The target is the regulatory protein GemA from Alphaproteobacteria.

Target sequence: MAHTAAWHKANRAIRAACKERHIDEDQRKLIMEDVTGKTSSRDCTAQELESVLDSINGQTQQRHDFKPATKAYVRLIWALWNDLDSRGGVKFDDTRQGLVFFVNKFRSKDKQLADPRQLDWLTYKEATPIIEAIKNMIERLKKGKP

Starting binder sequence: SREEIARRNLRILAEILRPYERAGADGIEEVFRRGYDRISDLLNSGPFSERDYEQIRDRFLAVYPAYVKRRPEAFRRAAREGIALLERLAR

This is the structural model for those sequences.
Amino acid sequence: MAHTAAWHKANRAIRAACKERHIDEDQRKLIMEDVTGKTSSRDCTAQELESVLDSINGQTQQRHDFKPATKAYVRLIWALWNDLDSRGGVKFDDTRQGLVFFVNKFRSKDKQLADPRQLDWLTYKEATPIIEAIKNMIERLKKGKP
Amino acid sequence: SREEIARRNLRILAEILRPYERAGADGIEEVFRRGYDRISDLLNSGPFSERDYEQIRDRFLAVYPAYVKRRPEAFRRAAREGIALLERLAR
Repeated sequence: MAHTAAWHKANRAIRAACKERHIDEDQRKLIMEDVTGKTSSRDCTAQELESVLDSINGQTQQRHDFKPATKAYVRLIWALWNDLDSRGGVKFDDTRQGLVFFVNKFRSKDKQLADPRQLDWLTYKEATPIIEAIKNMIERLKKGKP
Repeated sequence: SREEIARRNLRILAEILRPYERAGADGIEEVFRRGYDRISDLLNSGPFSERDYEQIRDRFLAVYPAYVKRRPEAFRRAAREGIALLERLAR
């Protein structure tokens, strides 16, 4: 029922940040629901409100530098690329960025990926020709062909 | 409902882009990096149709070249166009 001083400080900071960034109440509720699963600040802890404030200020709560790929066909692309690399088939110093460059050969100029994390944004249809191309490159190396 | 969840997430994506629309040359890198993981998580959560997913995803991809080339007006324009798409899909 009663809220702590920390809660009140965080709630005031949220209101100030929303005013500064021209975020209206409906937008704030959407952000709050995304971050906490709750639509009312009254149901949030002070810590949850601080997370909402970080989100409003354009900062993420997550400090994790790595997330594994979540889609099976993207995981397959990485596995095949790593297999190709182990056989000497990847000629880039940065193997991960090399895959992005390779994938971009299949994409139009206005839809280029910039970052290995964006491999998770491929659809299944887009991934299929990439998978087959890497498989073919591996098979050529197994047979000793250039 | 799935439609209501999708509409909610479209609105959140638009809110992530609003700071992008207002970013100056000195702030582009920070606002872009701060929003990236949230954009990725929302795209994967949906529930968007494959067609809507591709449209939304491709609009976010259009922001990145302007960011890399440090073209603030193009960055803000791409963000504005993305917001317009997201708001249209959320209706």

All structures and outcomes here were predicted by computation and judged at the binding interface, not measured.

## Variant 1: Arg33 to Glu

Changing Arg33 to Glu, in the binder's second helix, greatly improved predicted binding. The arginine had no lasting contact, whereas the glutamate formed a salt bridge with the target's Arg117, so swapping a like charge for an opposite one probably helped. The binder also shifted, bringing its Leu61 against the target's Lys111 and breaking its Tyr53 hydrogen bond to Lys71. This became the running best.

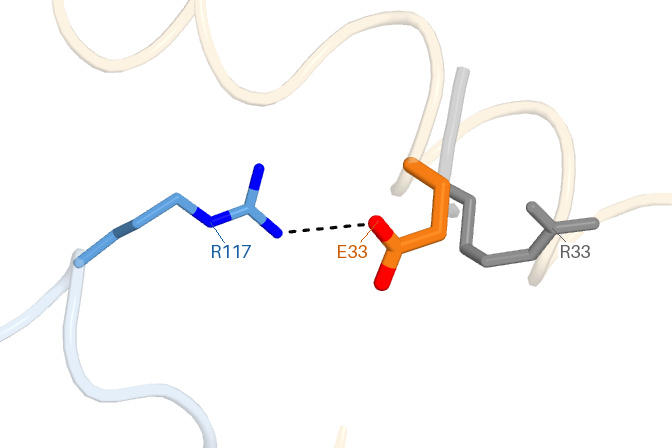
Arg33 to Glu near Arg117, with the old side chain in gray, the new one in orange and target residues in blue. The close-ups each come from a single predicted structure, whose polar contacts are dashed; a bond that most other predictions lack is treated as absent in the text.

## Variant 2: Glu33 to Ile, Glu54 to Arg, Ala62 to Leu

Glu33 to Ile, with Glu54 to Arg and Ala62 to Leu in the fourth helix, sharply reduced predicted binding. The binder could no longer be placed reliably. Isoleucine could not keep the salt bridge to the target's Arg117, but the other edits may also have mattered: Glu54 had rested on the target's Thr123, and Ala62 had grazed its Asp110.

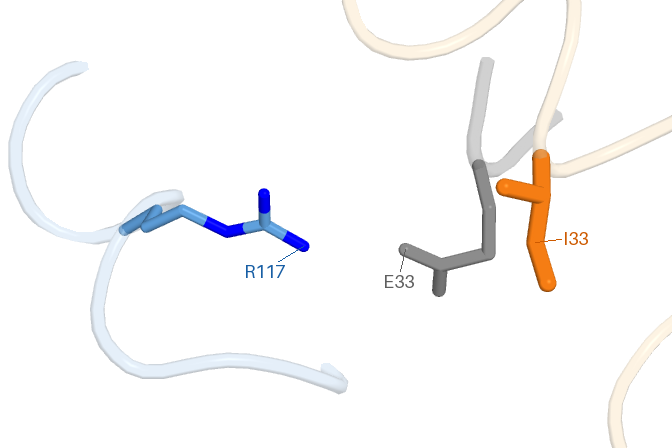
Glu33 to Ile beside the target's Arg117, overlaid on the earlier pose.

## Variant 3: Pro65 to Leu

Predicted binding improved with Pro65 to Leu, in the fourth helix. Proline had made no persistent contact, while leucine lay against the target's Gln112 in a shifted pose. The added packing may explain the gain, as may the removal of a residue that tends to disturb helices. The edit was kept.

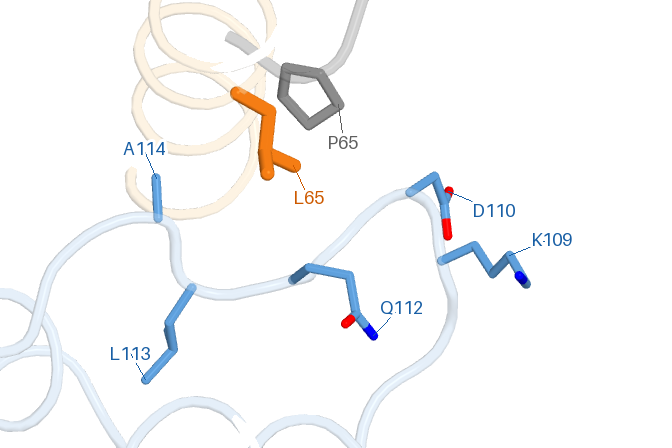
Pro65 to Leu with the target's Gln112, Leu113 and Ala114.

## Variant 4: Ile16 to Ala, Ser45 to Ala, Phe60 to Val

Together, Ile16 to Ala, Ser45 to Ala and Phe60 to Val greatly reduced predicted binding. Position 16, in the first helix, stayed clear of the target, and position 45, in the third, only brushed it. Val60 still touched the target's Trp121, but the binder's Ile39 lost that contact and its Tyr36 lost a hydrogen bond to the Gln118 backbone. Smaller side chains may have loosened the binder's core and its hold on the tryptophan.

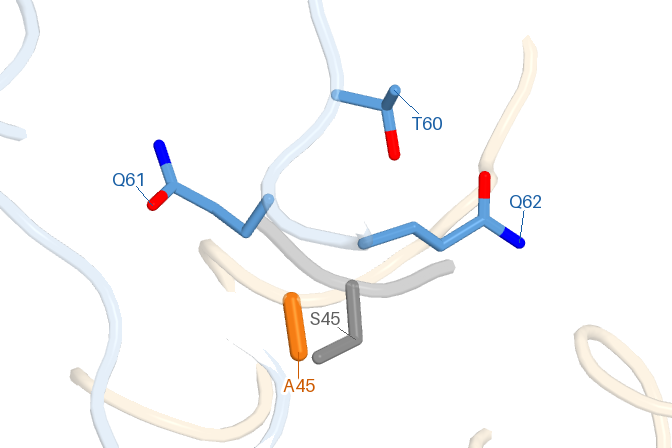
Ser45 to Ala near the target's Thr60, Gln61 and Gln62.

## Variant 5: Leu61 to Gln

Leu61 to Gln, in the fourth helix, caused a steep reduction in predicted binding. Leucine had nestled among the target's Lys111, Leu113, Gln118 and Trp121, and with glutamine no dependable pose emerged. A polar amide is costly to bury, which probably made it a poor match for this largely nonpolar patch.

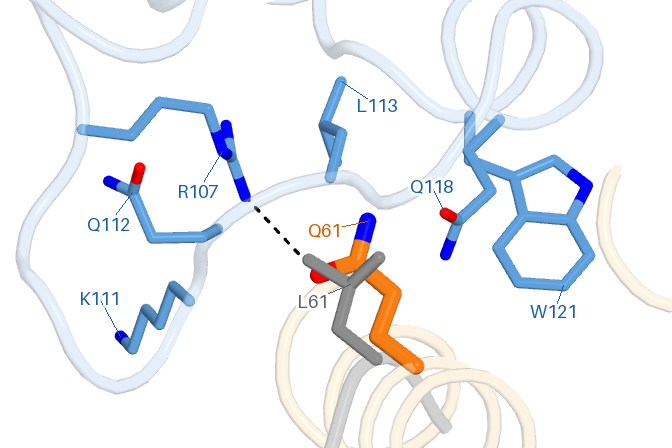
Leu61 to Gln among the target's Lys111, Leu113, Gln118 and Trp121.

## Variant 6: Asn44 to Gln, Gln55 to Arg

Asn44 to Gln in the third helix and Gln55 to Arg in the fourth improved predicted binding. Position 44 traded a backbone hydrogen bond with the target's Thr60 for packing against Pro68, while position 55 had no stable contact either way. As the pose moved, the binder's Arg2 and Pro47 reached the target's Asp65, the arginine through a salt bridge, and its Tyr53 stopped packing against Trp121. Both edits were carried forward, their separate effects unknown.

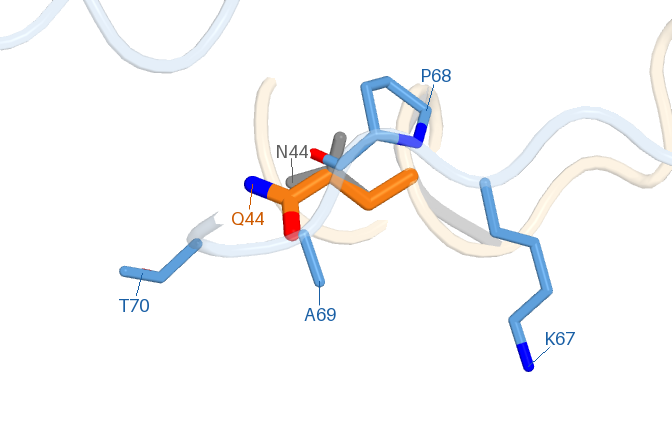
Asn44 to Gln near the target's Lys67 and Pro68.

## Variant 7: Tyr53 to Met, Glu54 to Tyr, Val68 to Ile

Predicted binding was much reduced by Tyr53 to Met, Glu54 to Tyr and Val68 to Ile, all in the fourth helix. The model gave no trustworthy placement. Tyr53 had touched the target's Phe66, Pro68 and Thr123 and hydrogen-bonded to the Trp121 backbone. Methionine has neither ring nor hydroxyl, making it a plausible but unproven cause.

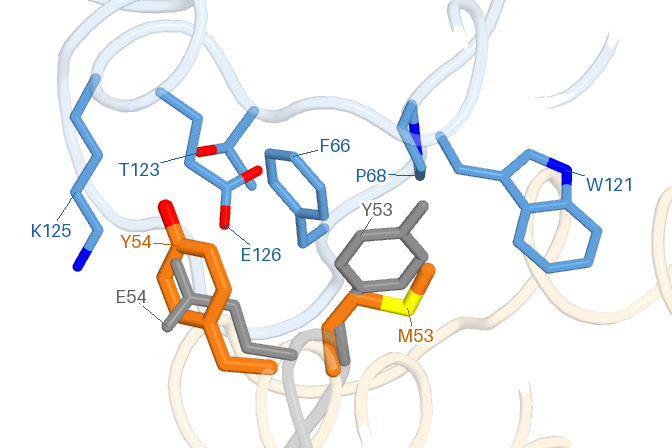
Tyr53 to Met and Glu54 to Tyr around the target's Phe66, Pro68, Trp121 and Thr123, overlaid on the earlier pose.

## Variant 8: Asp58 to Ala

On its own, Asp58 to Ala strongly reduced predicted binding. This fourth-helix aspartate had formed salt bridges with the target's Arg107 and Lys111 and also leaned on the lysine. With alanine, the binder's position became uncertain. A methyl group was probably too short and too nonpolar to engage these basic side chains.

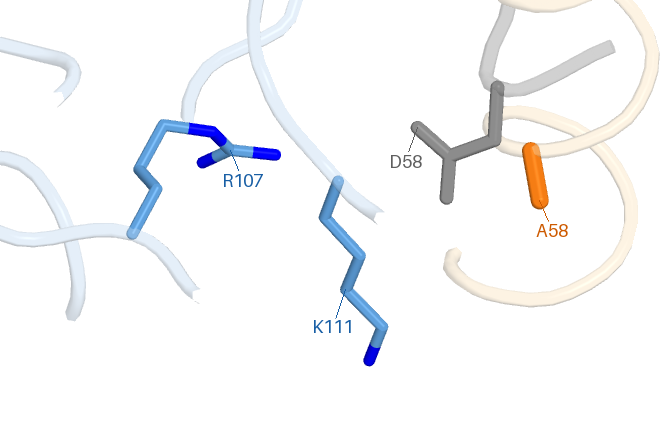
Asp58 to Ala facing the target's Arg107 and Lys111.

## Variant 9: Leu61 to Phe, Tyr64 to Leu

Pairing Leu61 to Phe with Tyr64 to Leu greatly reduced predicted binding, leaving no convincing pose. Leu61 had fitted against the target's Lys111, Leu113 and Trp121, while Tyr64 had only skimmed Ala114 and Gln118. A rigid ring may have crowded the leucine's site, although losing the tyrosine could also have contributed.

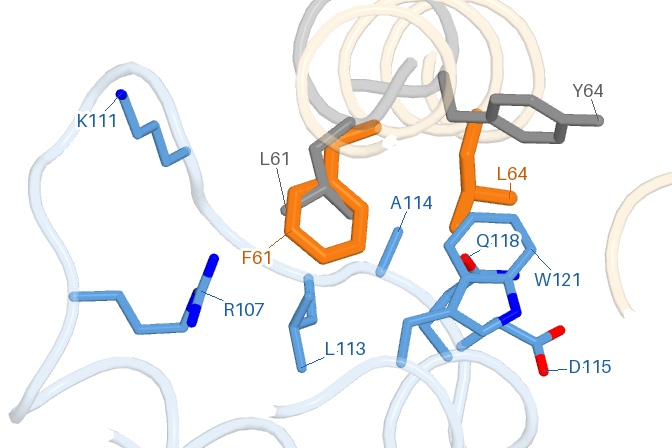
Leu61 to Phe and Tyr64 to Leu near the target's Leu113, Ala114, Gln118 and Trp121.

## Variant 10: Ile12 to Glu, Asp41 to Gly, Val68 to Lys

Ile12 to Glu, Asp41 to Gly and Val68 to Lys left predicted binding about the same. Position 12, in the first helix, remained out of contact, and Gly41 and Lys68 merely grazed the target's Pro68 and Ala114, respectively. In a shifted pose, the binder's Gln44 gained a hydrogen bond to the target's Lys71, perhaps offsetting lost contacts with Asp65. The edits were not kept.

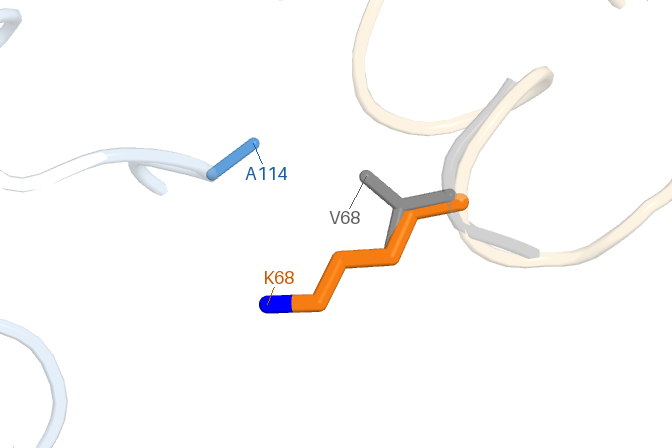
Val68 to Lys beside the target's Ala114.

## Variant 11: Glu33 to Ala

Predicted binding was reduced by Glu33 to Ala. The salt bridge with the target's Arg117 disappeared, the pose shifted, and the binder's Arg2 and Pro47 left the target's Asp65. This suggested that glutamate offered something beyond removing the original positive charge.

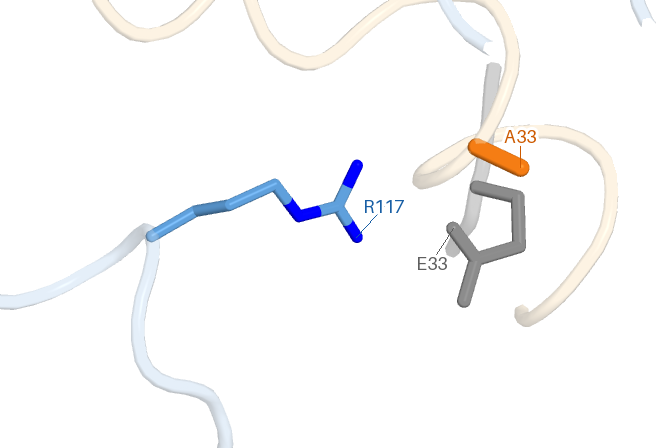
Glu33 to Ala near the target's Arg117.

## Variant 12: Phe32 to Met

With Phe32 to Met, in the second helix, predicted binding was essentially unchanged. Phenylalanine had lightly touched the target's Arg117, so little was likely lost when methionine made no regular contact. Elsewhere, the binder's Leu61 gained the target's Gln118 and its Pro47 lost Asp65. Phe32 stayed.

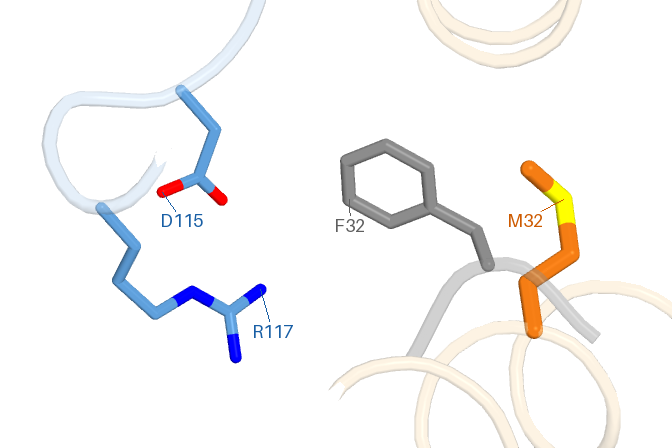
Phe32 to Met near the target's Asp115 and Arg117.

## Variant 13: Arg57 to Lys

Arg57 to Lys, in the fourth helix, reduced predicted binding by a wide margin. Lysine kept the salt bridge with the target's Glu126 and the packing against Trp121, but lost the hydrogen bond to the Trp121 backbone. The binder's contacts with the target's Asp65 went too. Charge alone seemed insufficient: arginine's broad guanidinium group can reach a carboxylate and a backbone carbonyl at once.

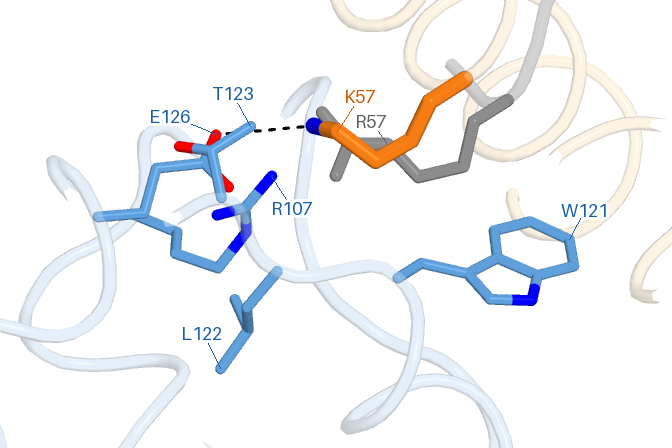
Arg57 to Lys with the target's Arg107, Trp121 and Glu126.

## Variant 14: Glu50 to Leu

Glu50 to Leu, also in the fourth helix, made no real difference to predicted binding. Glutamate had brushed the target's Gln62, Phe66 and Lys125, and leucine settled against Thr123 instead. The new packing brought no evident benefit, and Glu50 was retained.

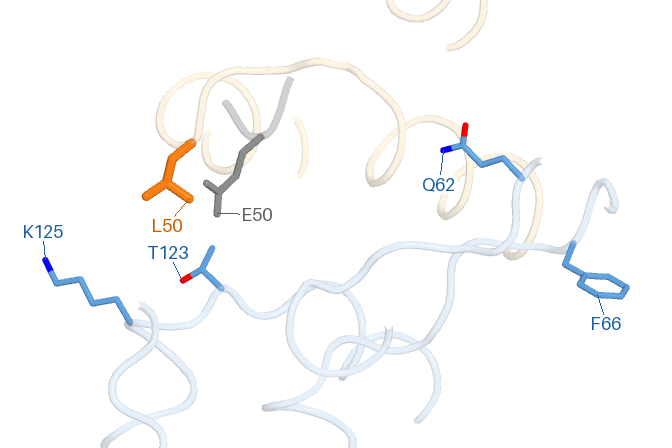
Glu50 to Leu near the target's Phe66, Thr123 and Lys125.

## Variant 15: Asp41 to Gly, Leu65 to Val, Tyr67 to Ala

The combination of Asp41 to Gly, Leu65 to Val and Tyr67 to Ala improved predicted binding. Val65 kept the contact with the target's Gln112 and added Ala114, Gly41 grazed Pro68, and position 67 stayed out of contact. The binder's Phe32 and Leu61 gained packing with the target's Asp115 and Gln118, respectively, although Glu33 lost its salt bridge. A snugger fit along this target loop may have outweighed that loss. All three edits entered the running best, with none singled out.

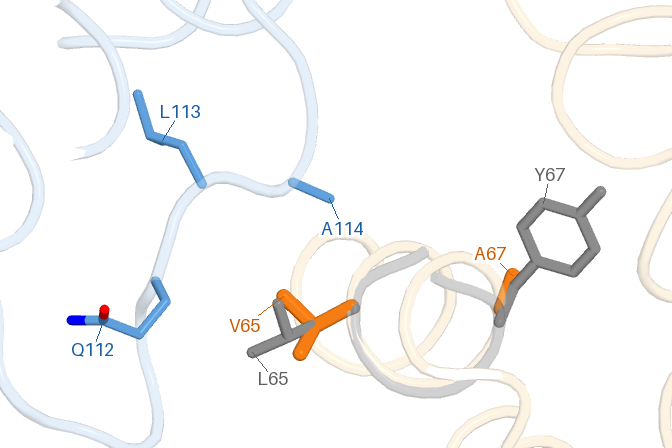
Leu65 to Val and Tyr67 to Ala near the target's Gln112, Leu113 and Ala114.

## Variant 16: Glu54 to Leu

Predicted binding held roughly steady after Glu54 to Leu. Glutamate had touched the target's Thr123 and paired with Lys125, but also sat near the like-charged Glu126. Leucine gave up attraction and repulsion alike, which may have cancelled out. Elsewhere, the binder's Glu33 regained its salt bridge while its Asp58 lost the one to Arg107. The edit was dropped.

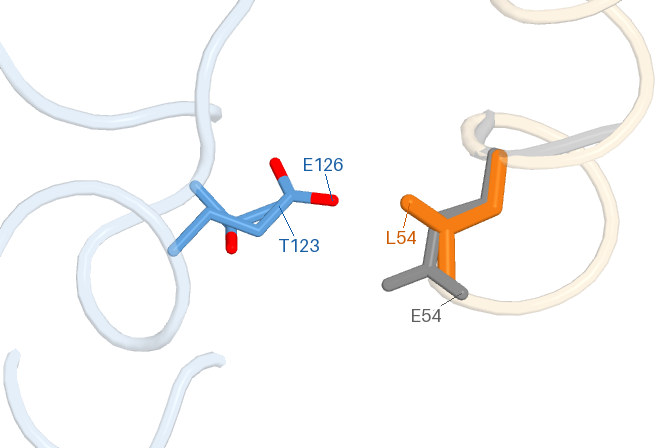
Glu54 to Leu beside the target's Thr123 and Glu126.

## Variant 17: Phe32 to Met, Arg57 to Ile

Phe32 to Met plus Arg57 to Ile severely reduced predicted binding, and the pose became unreliable. Isoleucine could supply neither the salt bridge to the target's Glu126 nor the hydrogen bond to the Trp121 backbone. That was the likelier cause, since Met32 had been tolerated earlier, though Phe32 had since come to rest on the target's Asp115.

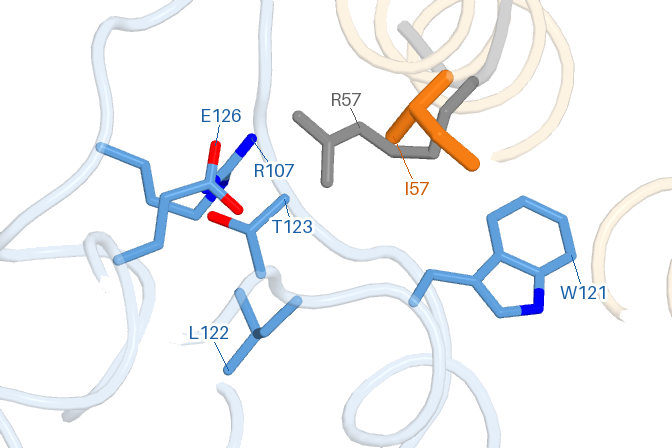
Arg57 to Ile near the target's Trp121 and Glu126, overlaid on the earlier pose.

## Variant 18: Glu54 to Asn, Asp58 to Asn

Glu54 to Asn and Asp58 to Asn left predicted binding largely unchanged. The salt bridges to the target's Lys125 and Arg107 were lost, but Asn58 still lay against Lys111, and the binder's Leu61 joined it as the pose shifted. Set beside the alanine result, this hinted that size and polarity at position 58 mattered more than charge. Neither edit was kept.

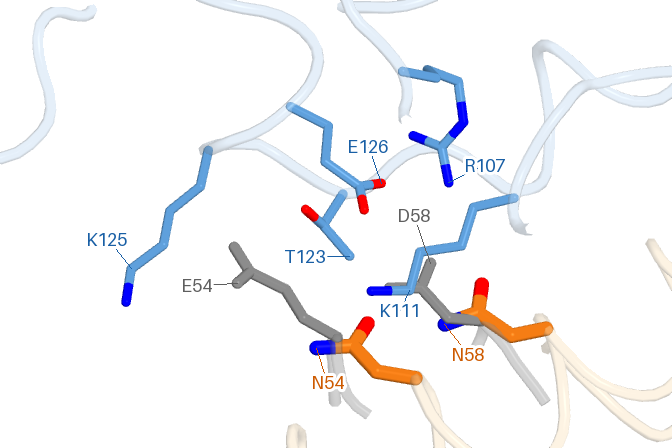
Glu54 to Asn and Asp58 to Asn near the target's Arg107, Lys111, Lys125 and Glu126.

## Variant 19: Leu43 to Phe

A large reduction in predicted binding followed Leu43 to Phe, in the third helix. Both side chains touched the target's Trp121, but with phenylalanine the pose shifted. The binder's Ile39 lost the tryptophan, its Glu54 lost the salt bridge to Lys125, and its Val65 left Gln112. The bulkier ring probably pushed a close-fitting interface out of register.

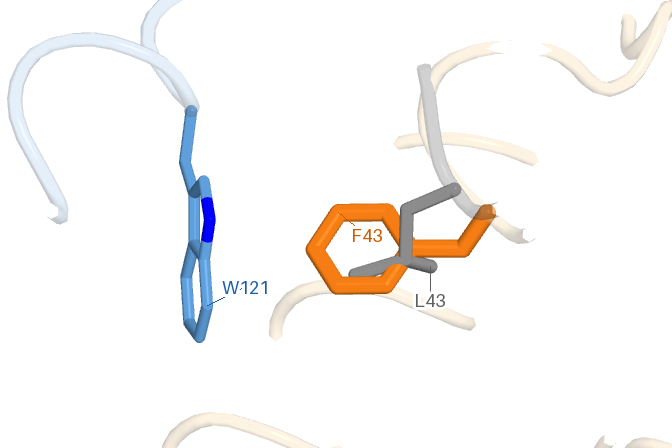
Leu43 to Phe against the target's Trp121.

## What the predictions favor

The best design overall was variant 15, with a confidently modelled interface and much better predicted binding than the start. It carried Arg33 to Glu, Asp41 to Gly, Asn44 to Gln, Gln55 to Arg, Pro65 to Val and Tyr67 to Ala.

Final sequence: SREEIARRNLRILAEILRPYERAGADGIEEVFERGYDRISGLLQSGPFSERDYERIRDRFLAVYVAAVKRRPEAFRRAAREGIALLERLAR

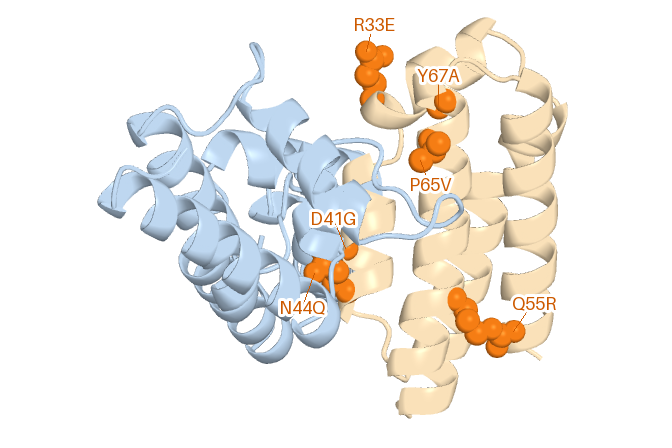
The final complex, with the target in pale blue, the binder in pale orange and side chains that differ from the start as orange spheres.

The predictions favored a close fit around the target's Trp121, built from the binder's Tyr36, Ile39, Ser40, Leu43, Phe60, Leu61 and Tyr64, with Tyr53 and Arg57 hydrogen-bonding to the tryptophan's backbone. They preferred leucine at binder positions 43 and 61, arginine at 57 facing the target's Glu126, and aspartate or perhaps asparagine at 58 facing its Arg107 and Lys111.

At the edges, they favored an aliphatic residue at binder position 65 and glutamate at 33, although its salt bridge to the target's Arg117 came and went. Binder positions 32, 50 and 54 tolerated some change. The clearest things to avoid were extra bulk at 43, a polar side chain at 61, alanine at 58, and even a conservative lysine at 57.